Side-chain changes in a minibinder against a secretion system sorting domain

The surface this binder covers has two parts: a beta strand that offers backbone hydrogen bonds and a mix of hydrophobic and charged side chains, and the neighboring N-terminal loop. It belongs to a secretion system C-terminal sorting domain-containing protein, and the sequence here may be just one domain of it.

Target: MFAKIRSNTFIDALTLELMAPIQSSLKAILRDERGYECSRLETNIPQGDKTVTWKGLNDLPYGVYTLELFQGGDEMIMRLVKRI

Starting binder, 94 residues: MKKKIRKKLTVNWKGKTQTLTFEISENKGKLILQIFDKYGEELFFVRNPDVKDSVSKVVSFFIENIEDFLKKKDIPRVRKVLVSLLKKYKKENN

The binder pairs its fourth strand with target Ile77 and Arg79 and lays its first helix against the N-terminal loop. All structures and binding effects described here are predicted by computation, and none is measured in a lab. Each mutant is made from the running best binder, initially the starting design, and compared with it.

Mutant 1. Val46Trp reduces predicted binding. Val46, on the binder's fourth strand, rests against target Met78, and with tryptophan there is no reliable model of the complex. An indole is probably too bulky for this spot, so valine stays.

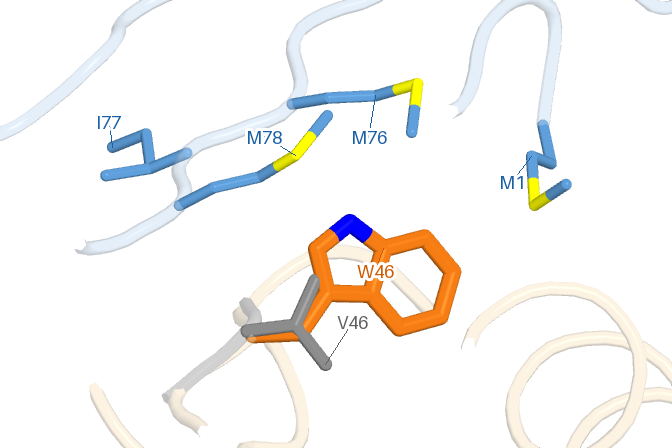
Val46Trp near target Met1, Met76, Ile77 and Met78, with the old side chain gray, the new one orange and target residues blue. Here and below, any dashes link polar atoms that lie close in one sampled model; the text follows the consensus of the predictions, so the two can differ.

Mutant 2. Phe44Met is computed to be strongly unfavorable. This strand residue only grazes target Asn8, yet the mutant cannot be placed on the target with confidence. The contacts don't explain the loss, though the ring may support the binder's own fold.

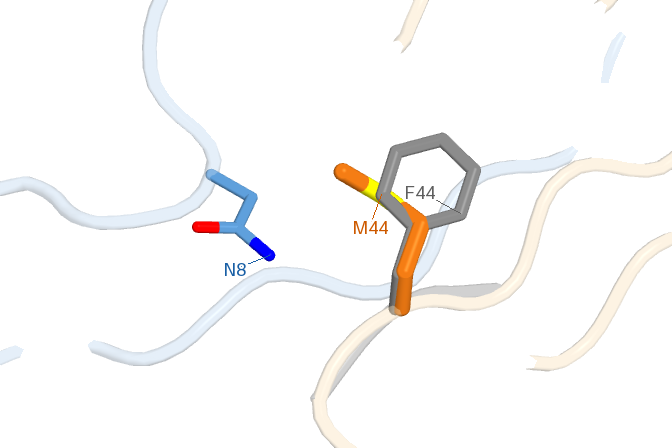
Phe44Met overlaid on the earlier pose, beside target Asn8.

Mutant 3. With Glu42Lys, the modelled interaction gets weaker. Glu42 reaches from a binder loop to form a salt bridge with target Arg79. Lysine puts a positive charge in place of the acid, which likely explains why the docking becomes uncertain.

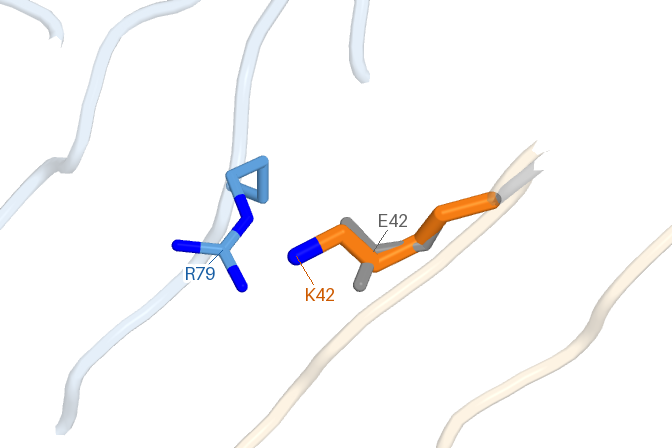
Glu42Lys overlaid on the earlier pose, beside target Arg79.

Mutant 4. Glu64Trp greatly improves predicted binding. The glutamate, on the binder's first helix, touches only target Met1. Tryptophan spreads across target Phe2, Ala3, Lys4, Glu17, Leu18 and Met19, and its backbone hydrogen-bonds to Lys4. The broad ring plausibly buries a largely nonpolar patch that the acid leaves open. Elsewhere, binder Lys30 gains a salt bridge to target Asp74, and binder Asn48 and Asn65 meet the N-terminal loop. This mutant becomes the running best.

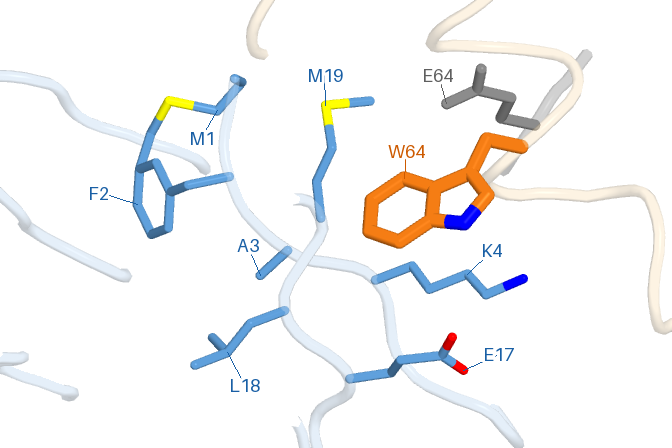
Glu64Trp among target Met1 to Lys4 and Glu17 to Met19.

Mutant 5. The predicted effect of Arg47Gly is negative. On the binder strand, arginine forms a salt bridge with target Glu75 and lies against target Ile77. Glycine keeps the backbone hydrogen bond to Ile77 but loses both side-chain contacts, and the salt bridge from binder Lys30 also goes. Backbone pairing alone seems insufficient here, and glycine may loosen the strand.

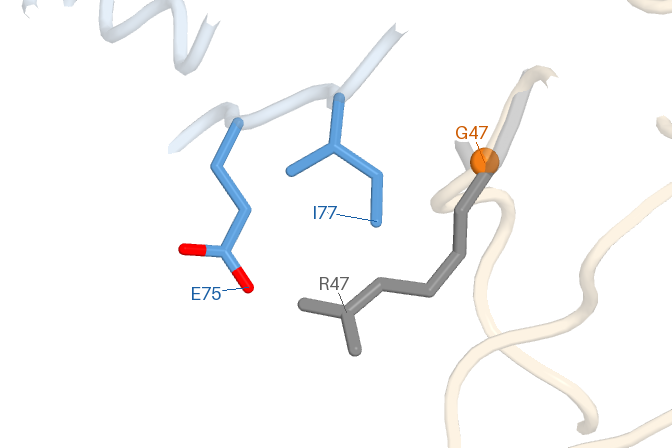
Arg47Gly with target Glu75 and Ile77.

Mutant 6. Phe45Ile is strongly disfavored by the calculation. Phe45 lies across target Ile77, Met78 and Arg79 while its backbone pairs with that of Arg79. Isoleucine is hydrophobic and suits strands, yet gives no dependable bound structure, suggesting that the ring's reach and flat shape matter.

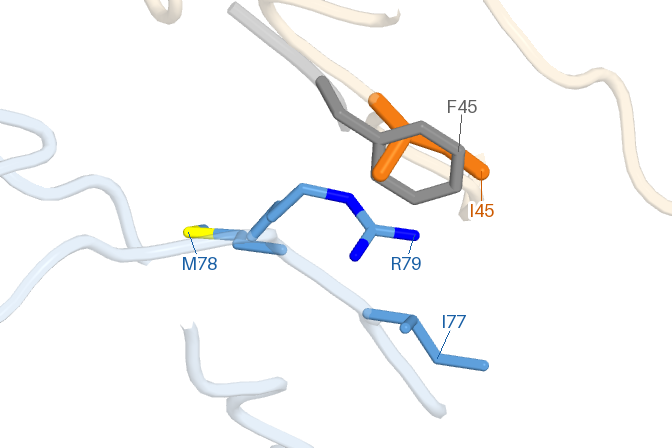
Phe45Ile against target Ile77, Met78 and Arg79.

Mutant 7. Glu42Tyr/Asn48Trp sharply reduces predicted binding. The first change removes the acid facing target Arg79. The second puts a large ring where the strand's asparagine touches target Met1 and Met76 and hydrogen-bonds to the backbone of Glu75. No convincing complex results, and either change could be responsible.

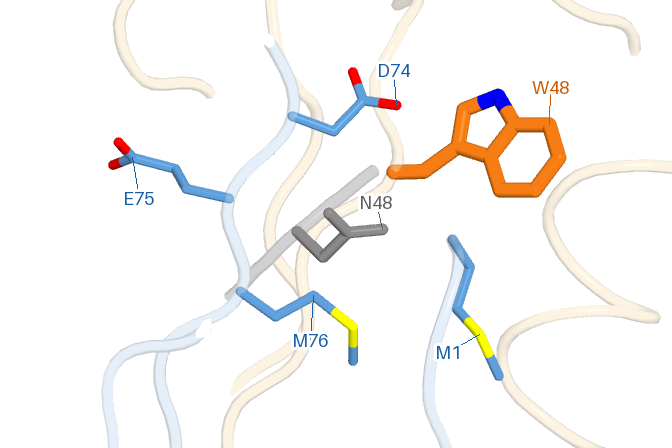
Asn48Trp near target Met1, Asp74, Glu75 and Met76.

Mutant 8. For Glu42Met, the predicted effect is strongly negative. Methionine cannot form the salt bridge with target Arg79, and the binder's placement is again uncertain. Since a neutral residue fares poorly as well as lysine, losing the acid looks like the shared problem.

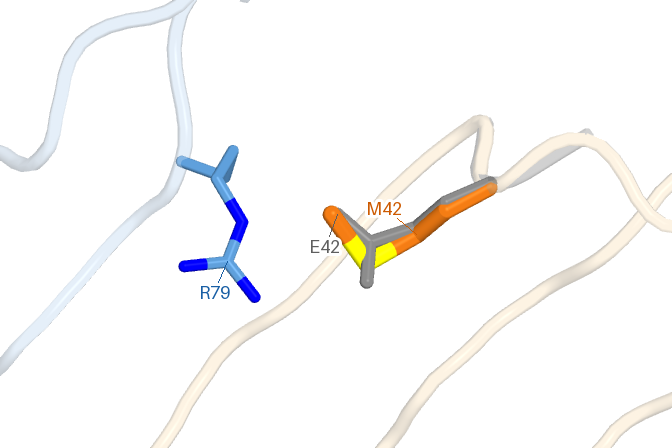
Glu42Met overlaid on the earlier pose, next to target Arg79.

Mutant 9. Phe45Glu/Trp64Tyr makes the modelled interaction much weaker. A charge replaces the ring on target Ile77 to Arg79, and a smaller aromatic replaces the indole on the N-terminal patch. Both could cost buried surface, but the complex is poorly defined and their effects cannot be separated.

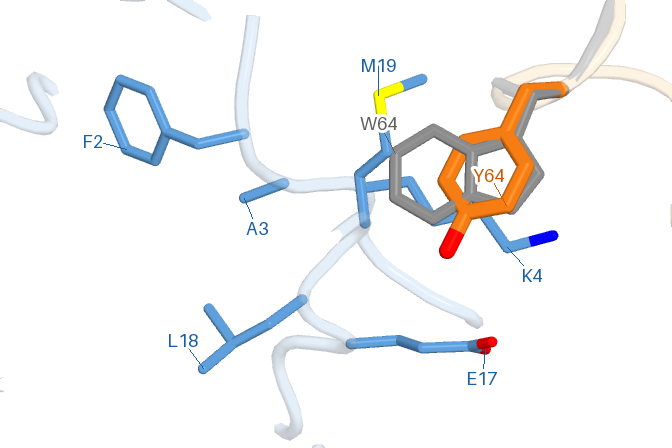
Trp64Tyr overlaid on the earlier pose, with target Phe2 to Lys4 and Glu17 to Met19.

Mutant 10. Phe61Leu is computed to be favorable. On the binder helix, phenylalanine contacts target Met1 and Met76, whereas leucine keeps only Met1. However, binder Val46, Phe62 and Trp64 now reach Met1 as well, so the smaller side chain may let its neighbors close around that methionine. The mutant becomes the running best despite losing the salt bridge from binder Lys30 to target Asp74.

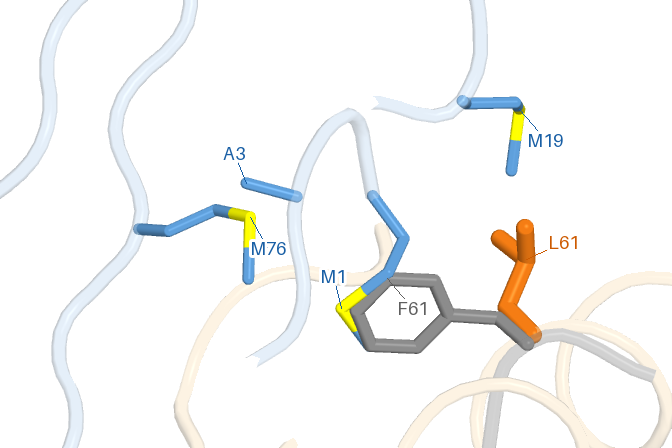
Phe61Leu with target Met1, Ala3, Met19 and Met76.

Mutant 11. Val46Leu/Asn48Gly leaves predicted binding about unchanged. Leucine touches target Met1 and Met78, as valine does. Glycine gives up hydrogen bonds to target Asp74 and the backbones of Met1 and Glu75, and several helix contacts with Met1 disappear, while binder Lys30 regains its salt bridge. These shifts may offset one another. Neither change is carried forward from this mutant.

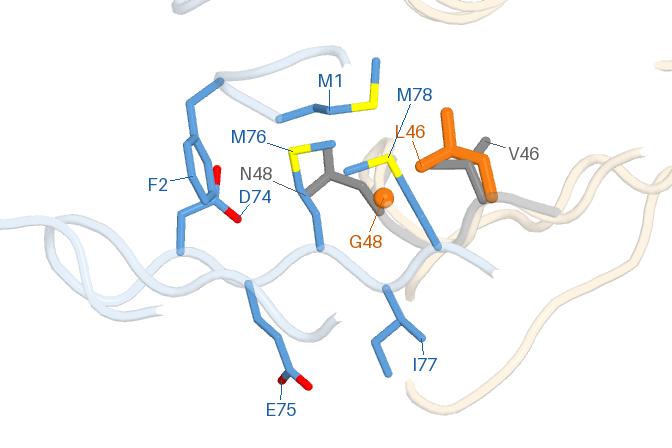
Val46Leu/Asn48Gly near target Met1, Phe2 and Asp74 to Met78.

Mutant 12. With Phe45Gln, predicted binding is greatly reduced. Glutamine preserves the backbone hydrogen bond and side-chain contact with target Arg79, but no longer covers Ile77 or Met78. Because the strand pairing survives, the loss points to the ring's hydrophobic packing.

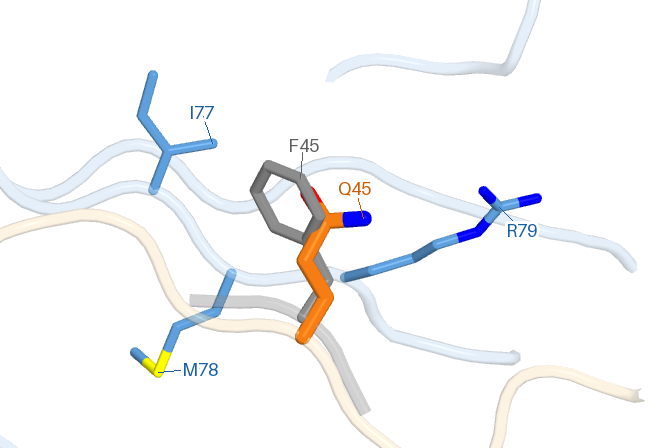
Phe45Gln against target Ile77, Met78 and Arg79.

Mutant 13. Val46Asn/Trp64Glu is computed to be highly unfavorable. A polar amide replaces the valine on target Met1 and Met78, position 64 returns to its starting acid, and no trustworthy docking remains. Mutant 4 suggests that losing the indole is costly, while the asparagine's share is unknown.

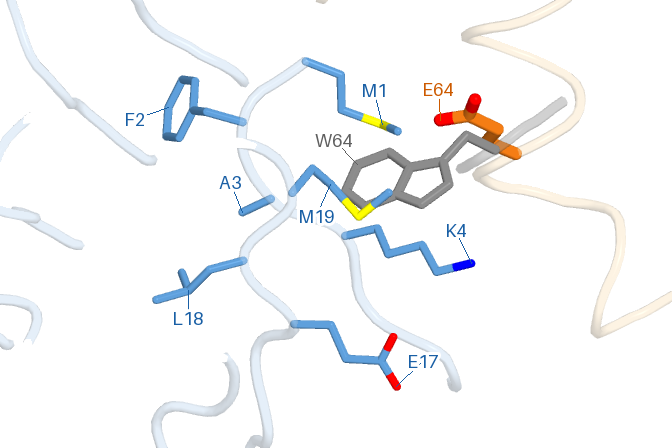
Trp64Glu among target Met1 to Lys4 and Glu17 to Met19.

Mutant 14. The predicted effect of Asn65Val is roughly neutral. This helix asparagine touches target Met1 and hydrogen-bonds to the backbone of Ala3. Valine keeps Met1 and exchanges the hydrogen bond for contact with target Lys4, apparently an even trade. The running best retains Asn65.

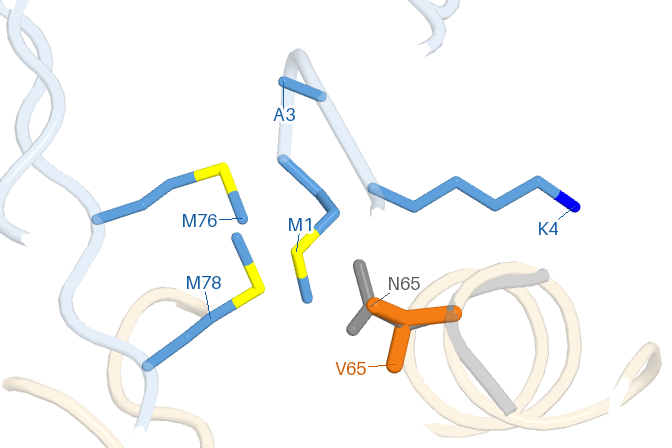
Asn65Val with target Met1, Ala3, Lys4, Met76 and Met78.

Mutant 15. Leu61Ile weakens the modelled interaction greatly. Both isomers contact target Met1, but with isoleucine binder Val46 and Pro49 lose touch with it. Binder Asn48 also loses its hydrogen bond to target Asp74, although binder Lys30 regains its salt bridge there. Branching close to the backbone may suit the helix less well and disturb the fit around Met1.

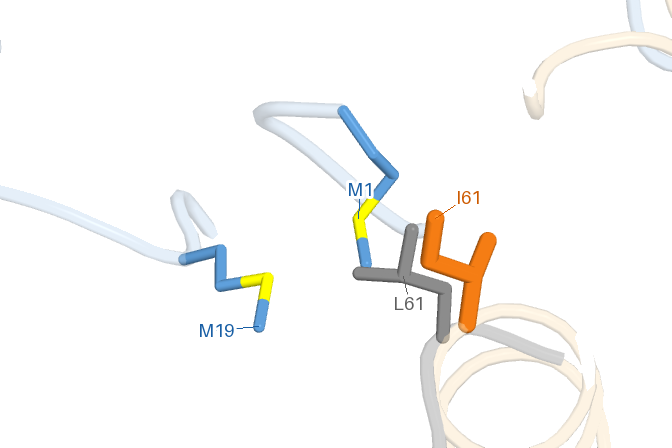
Leu61Ile beside target Met1 and Met19.

Mutant 16. Phe44Ala/Asn48Trp is heavily disfavored by the calculation. Alanine removes the ring near target Asn8, tryptophan replaces an asparagine hydrogen-bonded to target Met1, Asp74 and Glu75, and the bound arrangement is unresolved. Mutants 2 and 7 make both changes suspect, but Asn48Trp is never tested alone.

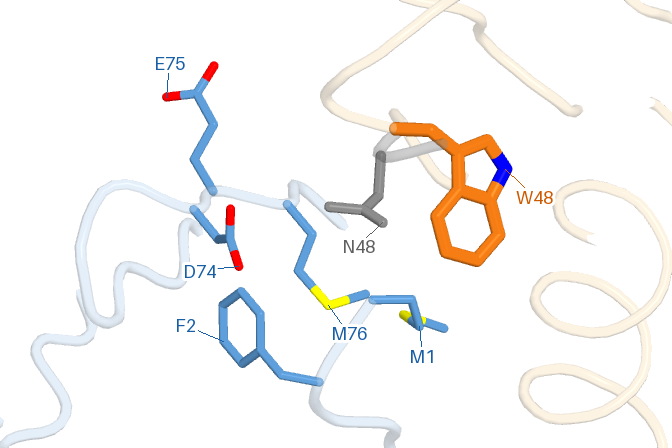
Asn48Trp near target Met1, Phe2 and Asp74 to Met76.

Mutant 17. Phe45Ser/Trp64Thr has a large negative predicted effect. Small hydroxyl side chains replace the rings covering the target strand and N-terminal patch, and the model finds no reliable placement. Presumably neither is big enough to cover those surfaces, though the pair doesn't show which matters more.

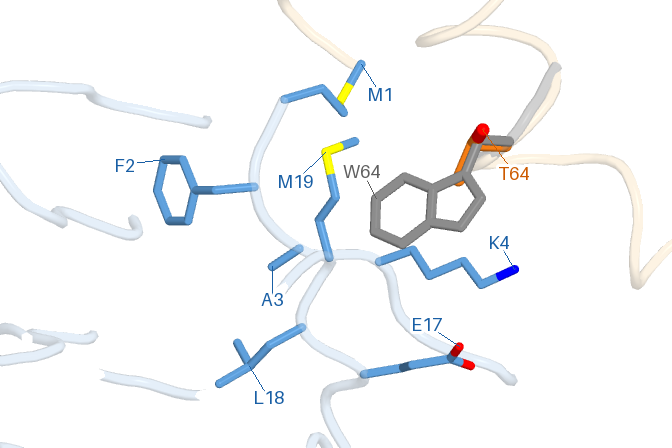
Trp64Thr overlaid on the earlier pose, with target Met1 to Lys4 and Glu17 to Met19.

Mutant 18. With Arg47Met/Asn48Gly, the modelled interaction gets stronger. In the running best, Arg47 already lacks its salt bridge to target Glu75, and methionine preserves both the backbone pairing and the packing with target Ile77. Gly48 only brushes target Met1, Glu75 and Met76. Binder Lys30 recovers its salt bridge to target Asp74, while binder Trp64 loses contact with Met1. An uncharged chain may suit Ile77 better, but neither change is tested alone, so the credit goes to the pair. Both are kept.

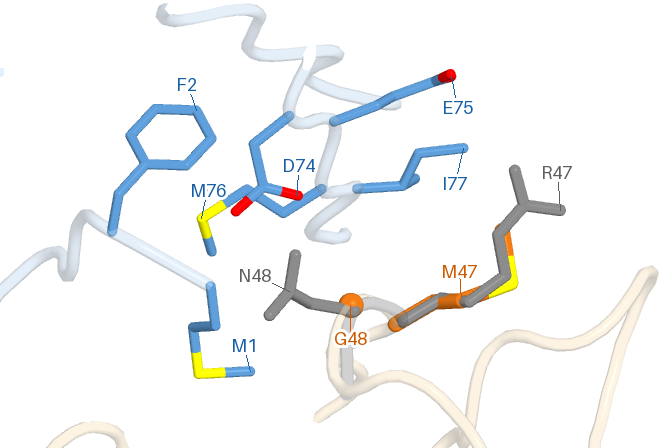
Arg47Met/Asn48Gly with target Met1, Phe2 and Asp74 to Ile77.

The best design overall is mutant 18, which carries Arg47Met/Asn48Gly/Phe61Leu/Glu64Trp. Its predicted binding is far better than the start's, and its interface is modelled with confidence.

Final binder: MKKKIRKKLTVNWKGKTQTLTFEISENKGKLILQIFDKYGEELFFVMGPDVKDSVSKVVSLFIWNIEDFLKKKDIPRVRKVLVSLLKKYKKENN

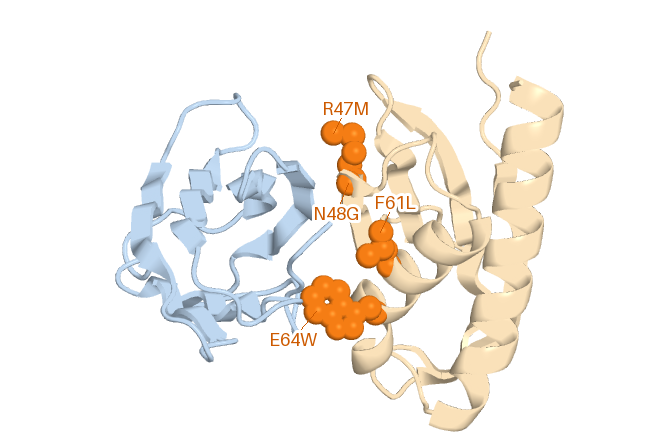
The whole final complex, with the target pale blue, the binder pale orange and the side chains that differ from the start as orange spheres.

For this target, the predictions favor two aromatic anchors on the binder: Phe45 across target Ile77 to Arg79, and Trp64 on the patch formed by target Phe2 to Lys4, Leu18 and Met19. They also favor an acid at binder position 42 facing target Arg79, backbone pairing through positions 45 and 47, and a side chain such as methionine at 47 to cover target Ile77. Beside target Met1, leucine is preferred at binder position 61 over phenylalanine or isoleucine.

There is some computed latitude in the binder: position 65 accepts valine, and glycine at 48 is tolerated alongside Leu46 and favored alongside Met47. The predictions argue against shrinking either anchor, neutralizing or reversing the charge at 42, and placing tryptophan at 46 or glycine at 47. Tryptophan at 48 is suspect too, and Phe44 is best kept despite how little of the target it touches.